# Designing a minibinder for an HTH arsR-type domain-containing protein

The target was an HTH arsR-type domain-containing protein from Pseudomonadota.

Target sequence: MIENMNTKTASILFDSLASPVRLRIFQTLMETGVEGMIAGDLAKVLNIAPNNLSFHLKNLSKSGLVSCEINGRFVRYYANLDLMTALISFLTKNCCSKSDSHHRCEEFCK

Starting binder: SFIDRLRRLAASGNRDEAIDTLNRFYEFLQERVYNFIAAADDDDDDDEERRRAKAEAILRLIRAFLRLMLRRILRAASS

Here is the predicted structure of the unmutated complex.
């Protein structure tokens, strides 16, 4: 969906993921796949206080790494795996413009 | 793409080669992540340990993401 991720967007994602708590949250949501997880279950699985979880989910939502769906009283969160794919593609861009002796650059840079 | 490459290897029964390809890709990404963080934060030498910790945290997540994708690809190929 991000047609051409730029350096500013990538930096925002890296800053969002540079928290041990947010890494645990995002990894948990990655593993739930398309089902996602409601905030209450996330707090229980991760053993963190609900207001602490809410603070970190706000950061992850602002960066785009998570999204949510509100169904009545429950908020269900999802990991944005397409954005992760875009970040990885960003990291492989222009890797061969000044190739060192490392053959893996040619293997993965296209 | 890298994911398409993993799919092709899994579909042809080359599970070990798919795993090896993921490991080589992860090794390739390590330098890319560190260089990006270092270029984005060029203020102070005292920040090197912080940059390294940030890079390692991100790389652990990337490895988890890649392993998750591979598990799903291998599971789909075996059904």
């Amino acid at each position: 969906m991000i047609e051409n991720m730029n350096t500013k967007t990538a930096s925002i994602l890296f800053d969002s993921l540079a928290s041990p708590v947010r890494l645990r949250i995002f990894q948990t949501l990655m593993e739930t796949g398309v089902e996602g997880m409601i905030a209450g279950d996330l707090a229980k699985v991760l053993n963190i206080a609900p207001n602490n979880l809410s603070f970190h989910l706000k950061n992850l939502s602002k960066s785009g790494l998570v999204s949510c769906e509100i169904n009545g009283r429950f908020v269900r969160y999802y990991a944005n795996l397409d954005l992760m794919t875009a970040l990885i593609s960003f990291l492989t861009k222009n890797c061969c413009s000044k190739s060192d002796s490392h053959h893996r650059c040619e293997e993965f840079c296209k | 793409s890298f994911i398409d490459r993993l799919r092709r290897l899994a579909a042809s029964g080359n599970r070990d080669e798919a795993i090896d390809t993921l490991n080589r890709f992860y090794e390739f990404l390590q330098e890319r992540v560190y260089n990006f963080i270092a270029a984005a934060d060029d203020d102070d030498d005292d920040d090197e340990e912080r940059r390294r910790a940030k890079a390692e945290a991100i790389l652990r997540l990337i490895r988890a993401f890649l392993r998750l994708m591979l598990r799903r690809i291998l599971r789909a190929a075996s059904s």

All structures and outcomes described here were computed predictions, and none was tested by experiment.

## Helix 2 and the nonpolar core

The first design put tyrosine in place of the binder's Arg32 and lysine in place of Arg72, and the modeled complex suggested looser binding than for the starting binder, which remained the current lead. Arg32, on helix 2, had hydrogen-bonded to the backbone of the target's Leu91 and Lys93. Tyrosine kept only a contact with Cys95. Those lost bonds probably mattered more than position 72, which only grazed the target.

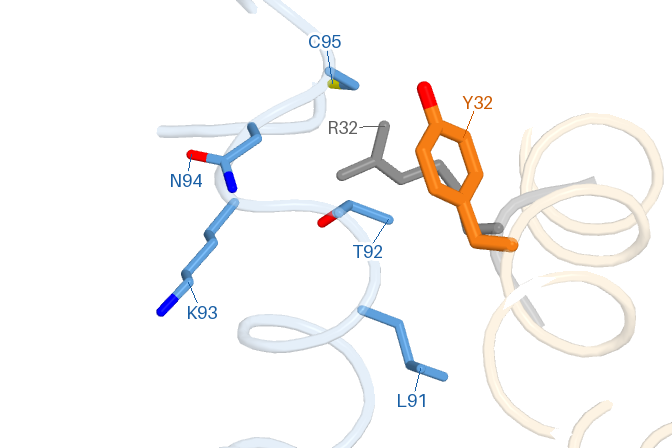
Tyrosine in place of binder Arg32 near the target's Leu91, Lys93 and Cys95, with the old side chain gray, the new one orange and target residues blue. Each close-up shows one of several predicted models, with close polar atoms joined by dashes; the description keeps to bonds found in a majority of the models.

Carrying phenylalanine in place of Leu29 and alanine in place of Ile62, the binder was predicted to underperform the current lead. Both original side chains had rested against the target's Ile88. Phe29 kept that contact and reached Thr92, but Ala62 fell short of the target. Either a gap at 62 or crowding at 29 could have been responsible.

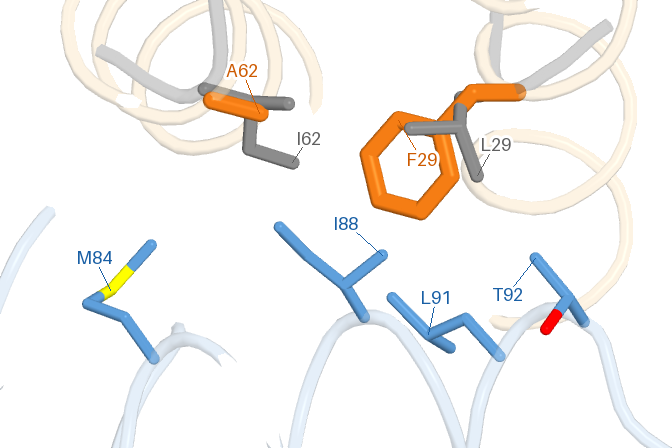
Phenylalanine in place of Leu29 and alanine in place of Ile62, beside the target's Ile88, Leu91 and Thr92.

All told, the design with valine in place of Asp46, glutamate in place of Arg50 and alanine in place of Leu61 was expected to bind no differently, and was not kept. Positions 46 and 50 lay clear of the target. Leu61, on helix 3, had nestled among the target's Leu17, Leu23, Phe26, Gln27 and Met30. Alanine gave up most of this, but the binder's Ala57 and Arg60 now met the target's Ala18 and Leu23, perhaps in compensation.

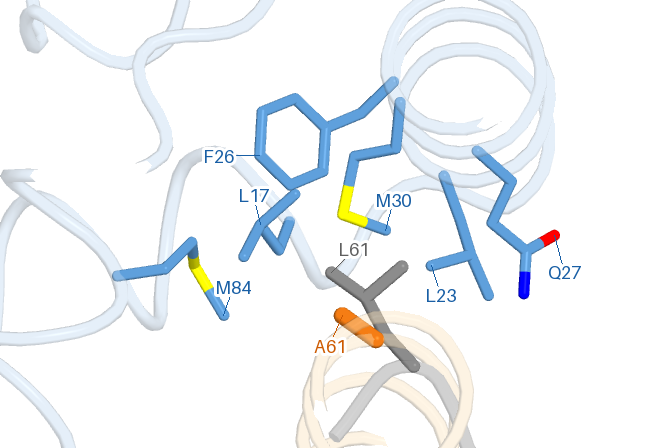
Alanine in place of Leu61, with the target's Leu17, Leu23, Phe26, Gln27 and Met30.

Tyrosine in place of Arg32, together with leucine in place of Phe65, likely disfavored complex formation by a wide margin, and both were discarded. Phe65 had lain against the target's Met30, Leu81, Met84 and Ile88. The mutant could not be placed reliably on the target, so its contacts were unknown. Shrinking the ring may have compounded the loss of Arg32.

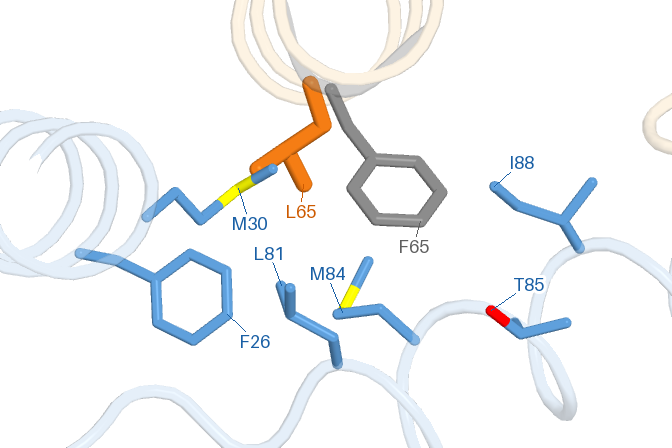
Leucine in place of Phe65, with the target's Met30, Leu81, Met84 and Ile88.

## Around the target's Phe14 and Phe108

With tyrosine in place of Lys54 and aspartate in place of Ile58, the binder formed a weaker predicted interaction than the current lead. Lys54 had lain along the target's Phe14 and Ala18 and made a salt bridge with Asp15, whereas tyrosine merely brushed Ala18. Asp58 lost the target's Leu17 and brought a carboxylate against Phe14, where shedding its water would probably be costly.

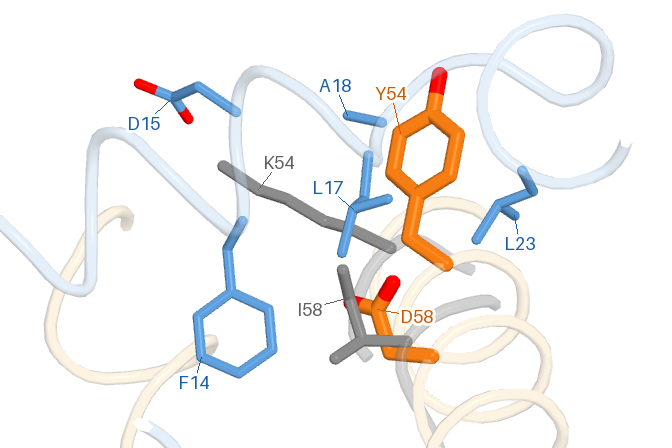
Tyrosine in place of Lys54 and aspartate in place of Ile58, near the target's Phe14, Asp15, Leu17 and Ala18.

The next design had tryptophan in place of Phe25, lysine in place of Glu27 and threonine in place of Phe36, which in silico lowered affinity sharply. Trp25 retained the target's Phe108 but lost Ile88 and Thr92, and Lys27 gave up the salt bridge to Arg104. Phe36 had spanned the target's Thr7, Ala10, Ser11, Phe14 and Phe90, while the small threonine reached only Thr7 and Phe14. With losses all along helix 2, no single mutation could be blamed.

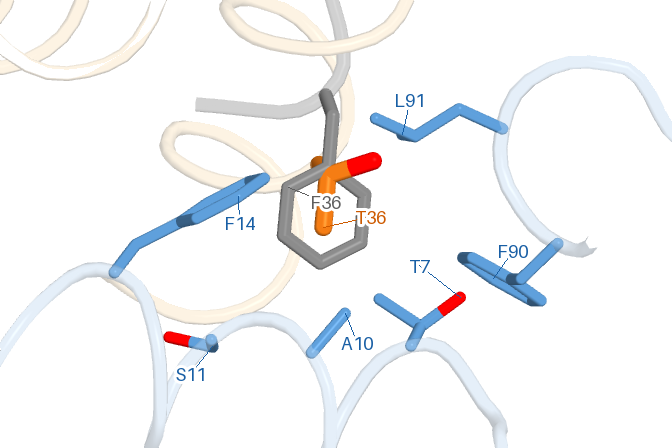
Threonine in place of Phe36, with the target's Thr7, Ala10, Ser11, Phe14 and Phe90.

For leucine in place of Phe25 and phenylalanine in place of both Ala64 and Met69, the model suggested essentially unchanged binding, and the current lead stood. Leu25 held only the target's Phe108, but Phe64 spread across Gln27, Met30 and Glu31. Phe69 made no lasting contact. Gains on helix 3 may have balanced losses on helix 2.

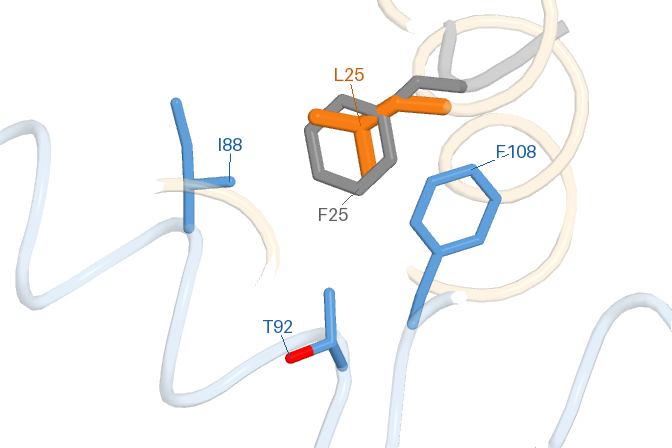
Leucine in place of Phe25, beside the target's Ile88, Thr92 and Phe108.

## Along helix 3

A binder combining alanine in place of Leu61 with serine in place of Ala64 outperformed the current lead in predicted binding, and replaced it. Ala61 contacted only the target's Leu17, while Ser64 hydrogen-bonded to Gln27, which alanine had just skimmed. The binder's Ala57 and Arg60 again met the target's Ala18 and Leu23. Since Ala61 had appeared earlier without a gain, the serine probably contributed, perhaps helped by the smaller neighbor.

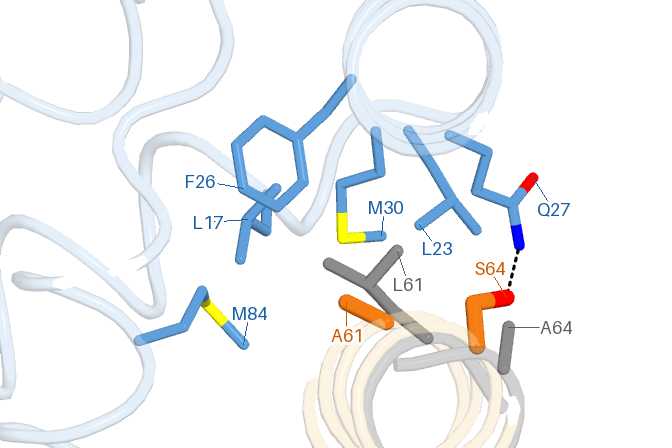
Alanine in place of Leu61 and serine in place of Ala64, with the target's Leu17, Leu23, Gln27 and Met30.

The design with histidine in place of Ser1, glutamine in place of Asn14 and leucine in place of Ala57 was computed to bind more strongly, and became the current lead. Ala57 had reached only the target's Ala18, but the longer leucine also covered Ser19 and Pro20 in the same loop. His1 gained a contact with the target's Lys110, while the binder's Gln14 stayed off the interface. Either newly covered surface could have supplied the gain.

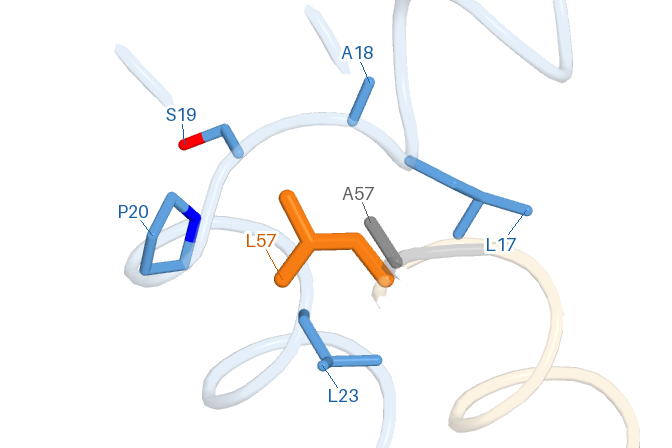
Leucine in place of Ala57, by the target's Ala18, Ser19 and Pro20.

Arginine in place of Ile37, phenylalanine in place of Lys54 and tyrosine in place of Arg60 were together predicted to disfavor the complex heavily. Arg37 gave up isoleucine's nonpolar contact with the target's Phe14, and Tyr60 shifted from Leu23 to Gln27. Phe54 still lay against the target's Phe14, Asp15 and Ala18 but could form no salt bridge, hinting that bulk was no substitute for charge there.

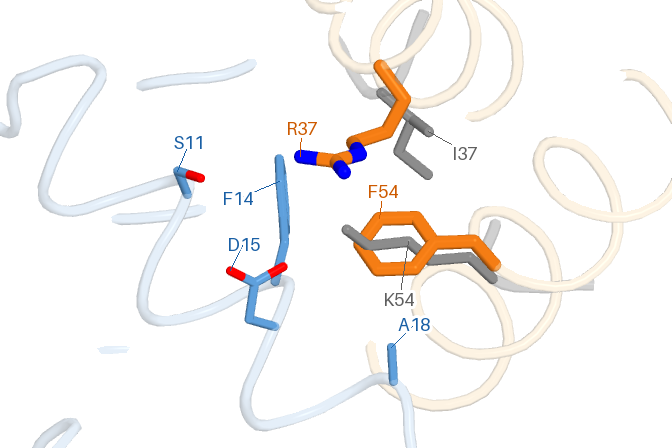
Phenylalanine in place of Lys54 and arginine in place of Ile37, near the target's Ser11, Phe14, Asp15 and Ala18.

Carrying isoleucine in place of Ala55 and glutamate in place of Arg60, the binder formed a modeled interaction that matched the current lead's, and was set aside. Neither residue at 55 engaged the target. Glu60 preserved the contact with the target's Leu23 and added a hydrogen bond to Gln27, so positive charge seemed unnecessary at 60.

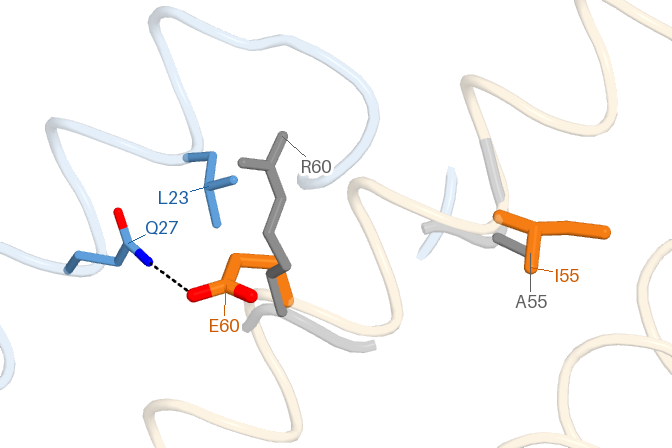
Glutamate in place of Arg60 and isoleucine in place of Ala55, with the target's Leu23 and Gln27.

In silico, lysine in place of Arg24, histidine in place of Lys54 and proline in place of Arg60 greatly reduced affinity. Arg24 had lain against the target's Arg104 and Phe108 and paired with Glu107, whereas lysine lost the salt bridge and only grazed the others. His54 kept the target's Ala18 but lost Phe14 and Asp15. Pro60 still met Leu23, though a proline may have strained helix 3.

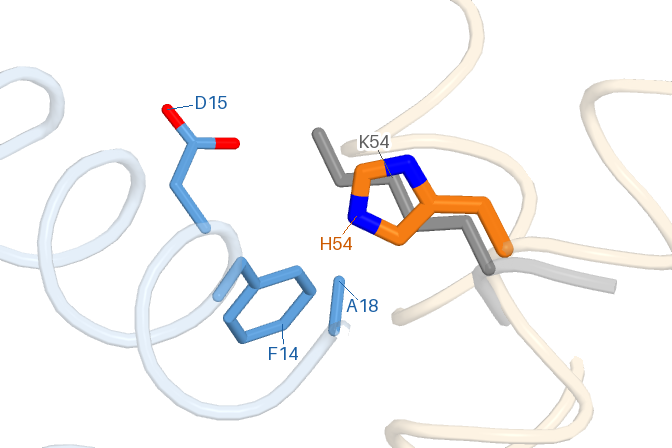
Histidine in place of Lys54, beside the target's Phe14, Asp15 and Ala18.

## Around the target's Met30 and His102

The modeled complex with isoleucine in place of Thr21, leucine in place of Glu31 and tyrosine in place of Ser64 indicated no real change in binding, so the current lead was retained. Ile21 settled against the target's Phe108, and Leu31 stayed marginal. Tyr64 traded serine's hydrogen bond to the target's Gln27 for one to the target's Glu31, while covering Gln27 and Met30. Position 64 apparently had room for a large polar residue.

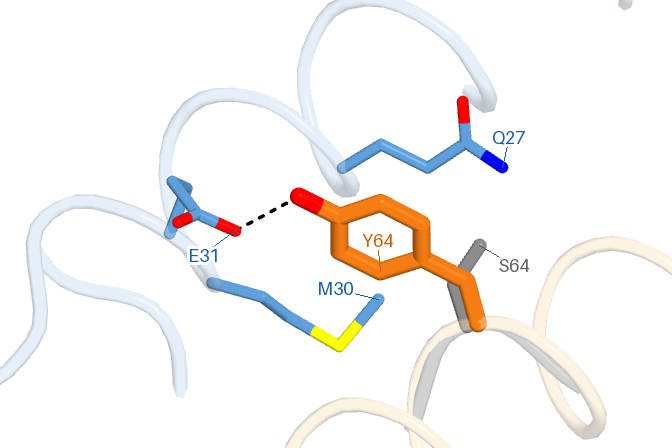
Tyrosine in place of Ser64, with the target's Gln27, Met30 and Glu31.

A binder bearing tyrosine in place of Phe25, aspartate in place of Glu31 and glutamine in place of Phe65 was predicted to match the current lead, and did not displace it. Tyr25 hydrogen-bonded to the target's Thr92, and Asp31 to His102. Gln65 kept most of the ring's contacts and bonded to the target's Thr85 and the backbone of Leu81. Those bonds may have offset the cost of burying an amide among nonpolar side chains.

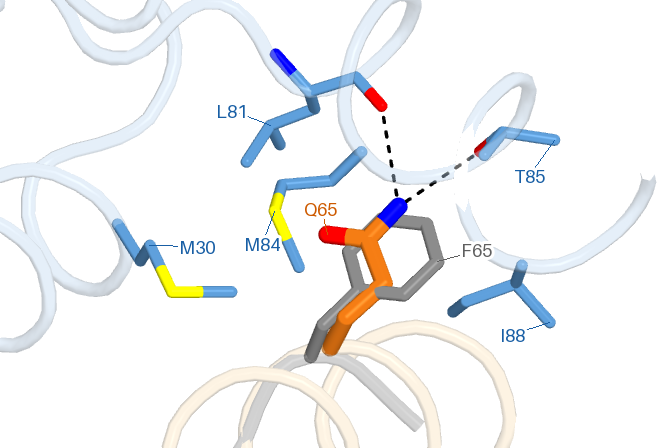
Glutamine in place of Phe65, among the target's Met30, Leu81, Met84, Thr85 and Ile88.

Overall, the design with serine in place of Ala61, tyrosine in place of Leu68 and glutamine in place of Arg71 was expected to bind more weakly. Ser61 still met the target's Leu17, and Tyr68 added a hydrogen bond to the backbone of Met30. Gln71, however, lost arginine's salt bridge to the target's Glu31. That loss, or a hydroxyl beside the nonpolar Leu17, may have outweighed the new bond.

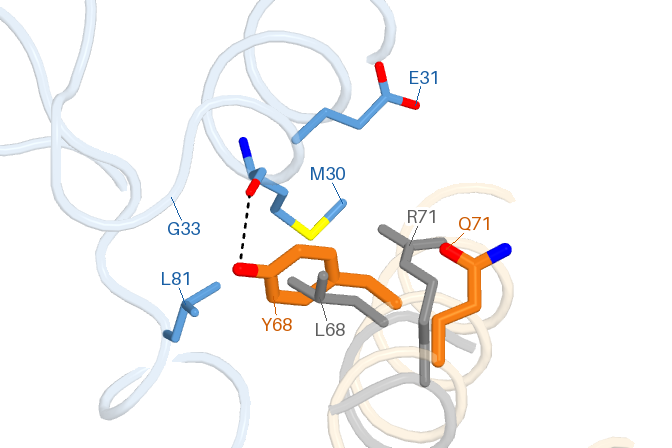
Tyrosine in place of Leu68 and glutamine in place of Arg71, near the target's Met30, Glu31 and Leu81.

## Helices 1 and 2

Tryptophan in place of Glu27 and tyrosine in place of Phe28 likely left complex formation unaffected, and neither was carried forward. Trp27 forfeited the salt bridge to the target's Arg104. Tyr28 kept the ring's contacts with the target's Thr92, Cys95, Arg104 and Phe108 and added Cys105. The salt bridge therefore seemed dispensable, at least alongside this tyrosine.

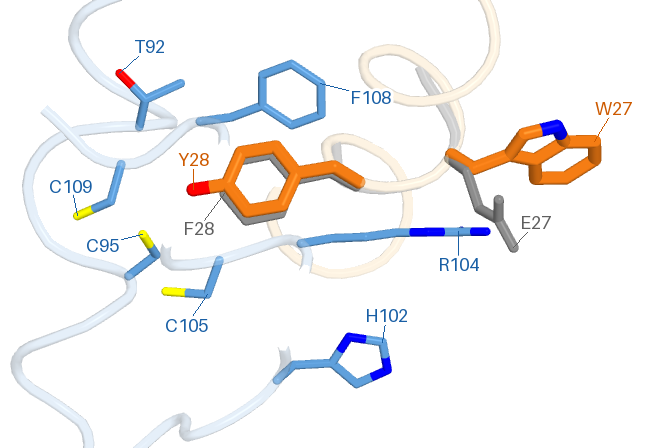
Tyrosine in place of Phe28 and tryptophan in place of Glu27, with the target's Thr92, Cys95, Arg104, Cys105 and Phe108.

With tyrosine in place of Arg5 and isoleucine in place of Val33, the computed interaction was weaker than the current lead's. Arg5, on helix 1, had formed a salt bridge with the target's Glu107, and tyrosine made no lasting contact at all. Ile33 touched the target's Phe14 and Leu91 just as valine had, leaving the lost charge pair as the likelier cause.

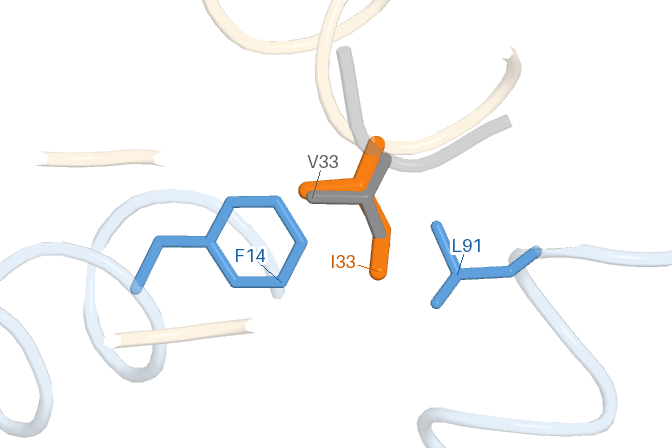
Isoleucine in place of Val33, beside the target's Phe14 and Leu91.

In silico, tryptophan in place of Ile3 and glycine in place of Glu31 raised affinity, and this design became the current lead. Trp3 only skimmed the target's Thr85, and Gly31 gave up a faint contact with His102. The binder's Leu29 regained the target's Leu91, but it had also done so in designs that did not improve. The contacts offered no clear explanation.

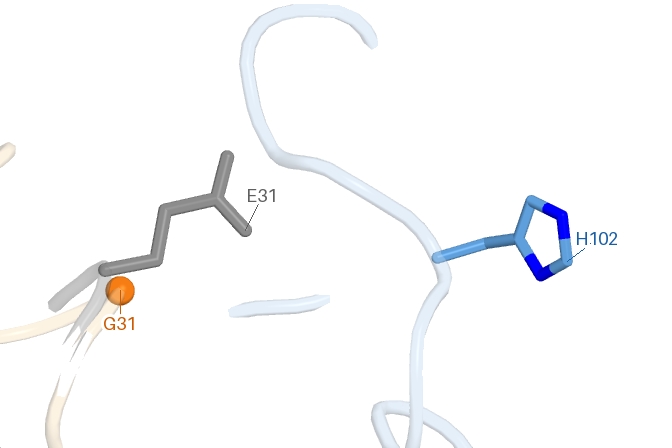
Glycine in place of the binder's Glu31, near the target's His102.

## The whole interface

That last design was the best overall, with a confidently modeled interface and far stronger predicted binding than the starting binder. It had accumulated His1, Trp3, Gln14, Gly31, Leu57, Ala61 and Ser64.

Final binder: HFWDRLRRLAASGQRDEAIDTLNRFYEFLQGRVYNFIAAADDDDDDDEERRRAKAELILRAIRSFLRLMLRRILRAASS

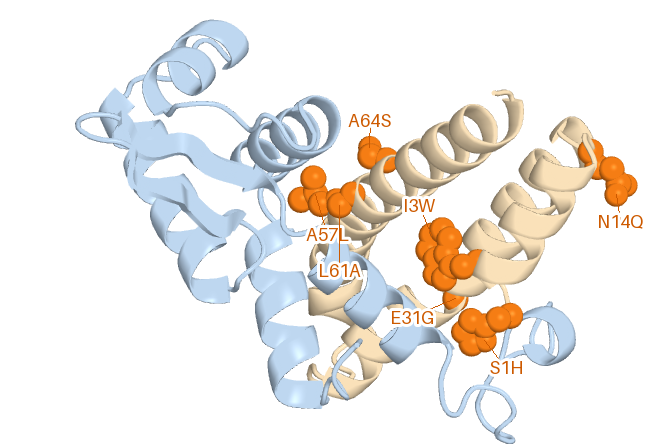
The whole final complex, with the target pale blue, the binder pale orange and side chains that differ from the start as orange spheres.

The predictions favored a largely nonpolar face on helices 2 and 3, although mutations always came in groups, so preferences at single positions were inferences. Aromatic rings at binder positions 25 and 28 suited the target's Thr92 and Phe108. Phe36, Val33, Ile37 and Ile58 surrounded the target's Phe14, while Leu29, Ile62 and Phe65 covered Ile88. Position 65 also appeared to accept a hydrogen-bonding glutamine. The favored arrangement on helix 3 was leucine at 57, a small alanine at 61 and a hydroxyl at 64.

Around this core, the predictions favored positive side chains: Arg5 and Arg24 for the target's Glu107, Lys54 for Asp15, Arg71 for Glu31, and Arg32 for Asp100 and the backbone of Leu91 and Lys93. Every design that replaced one of them was predicted to bind worse. The models also argued against putting charge at 37 or 58, shrinking the side chains at 36 or 62, and introducing proline into helix 3.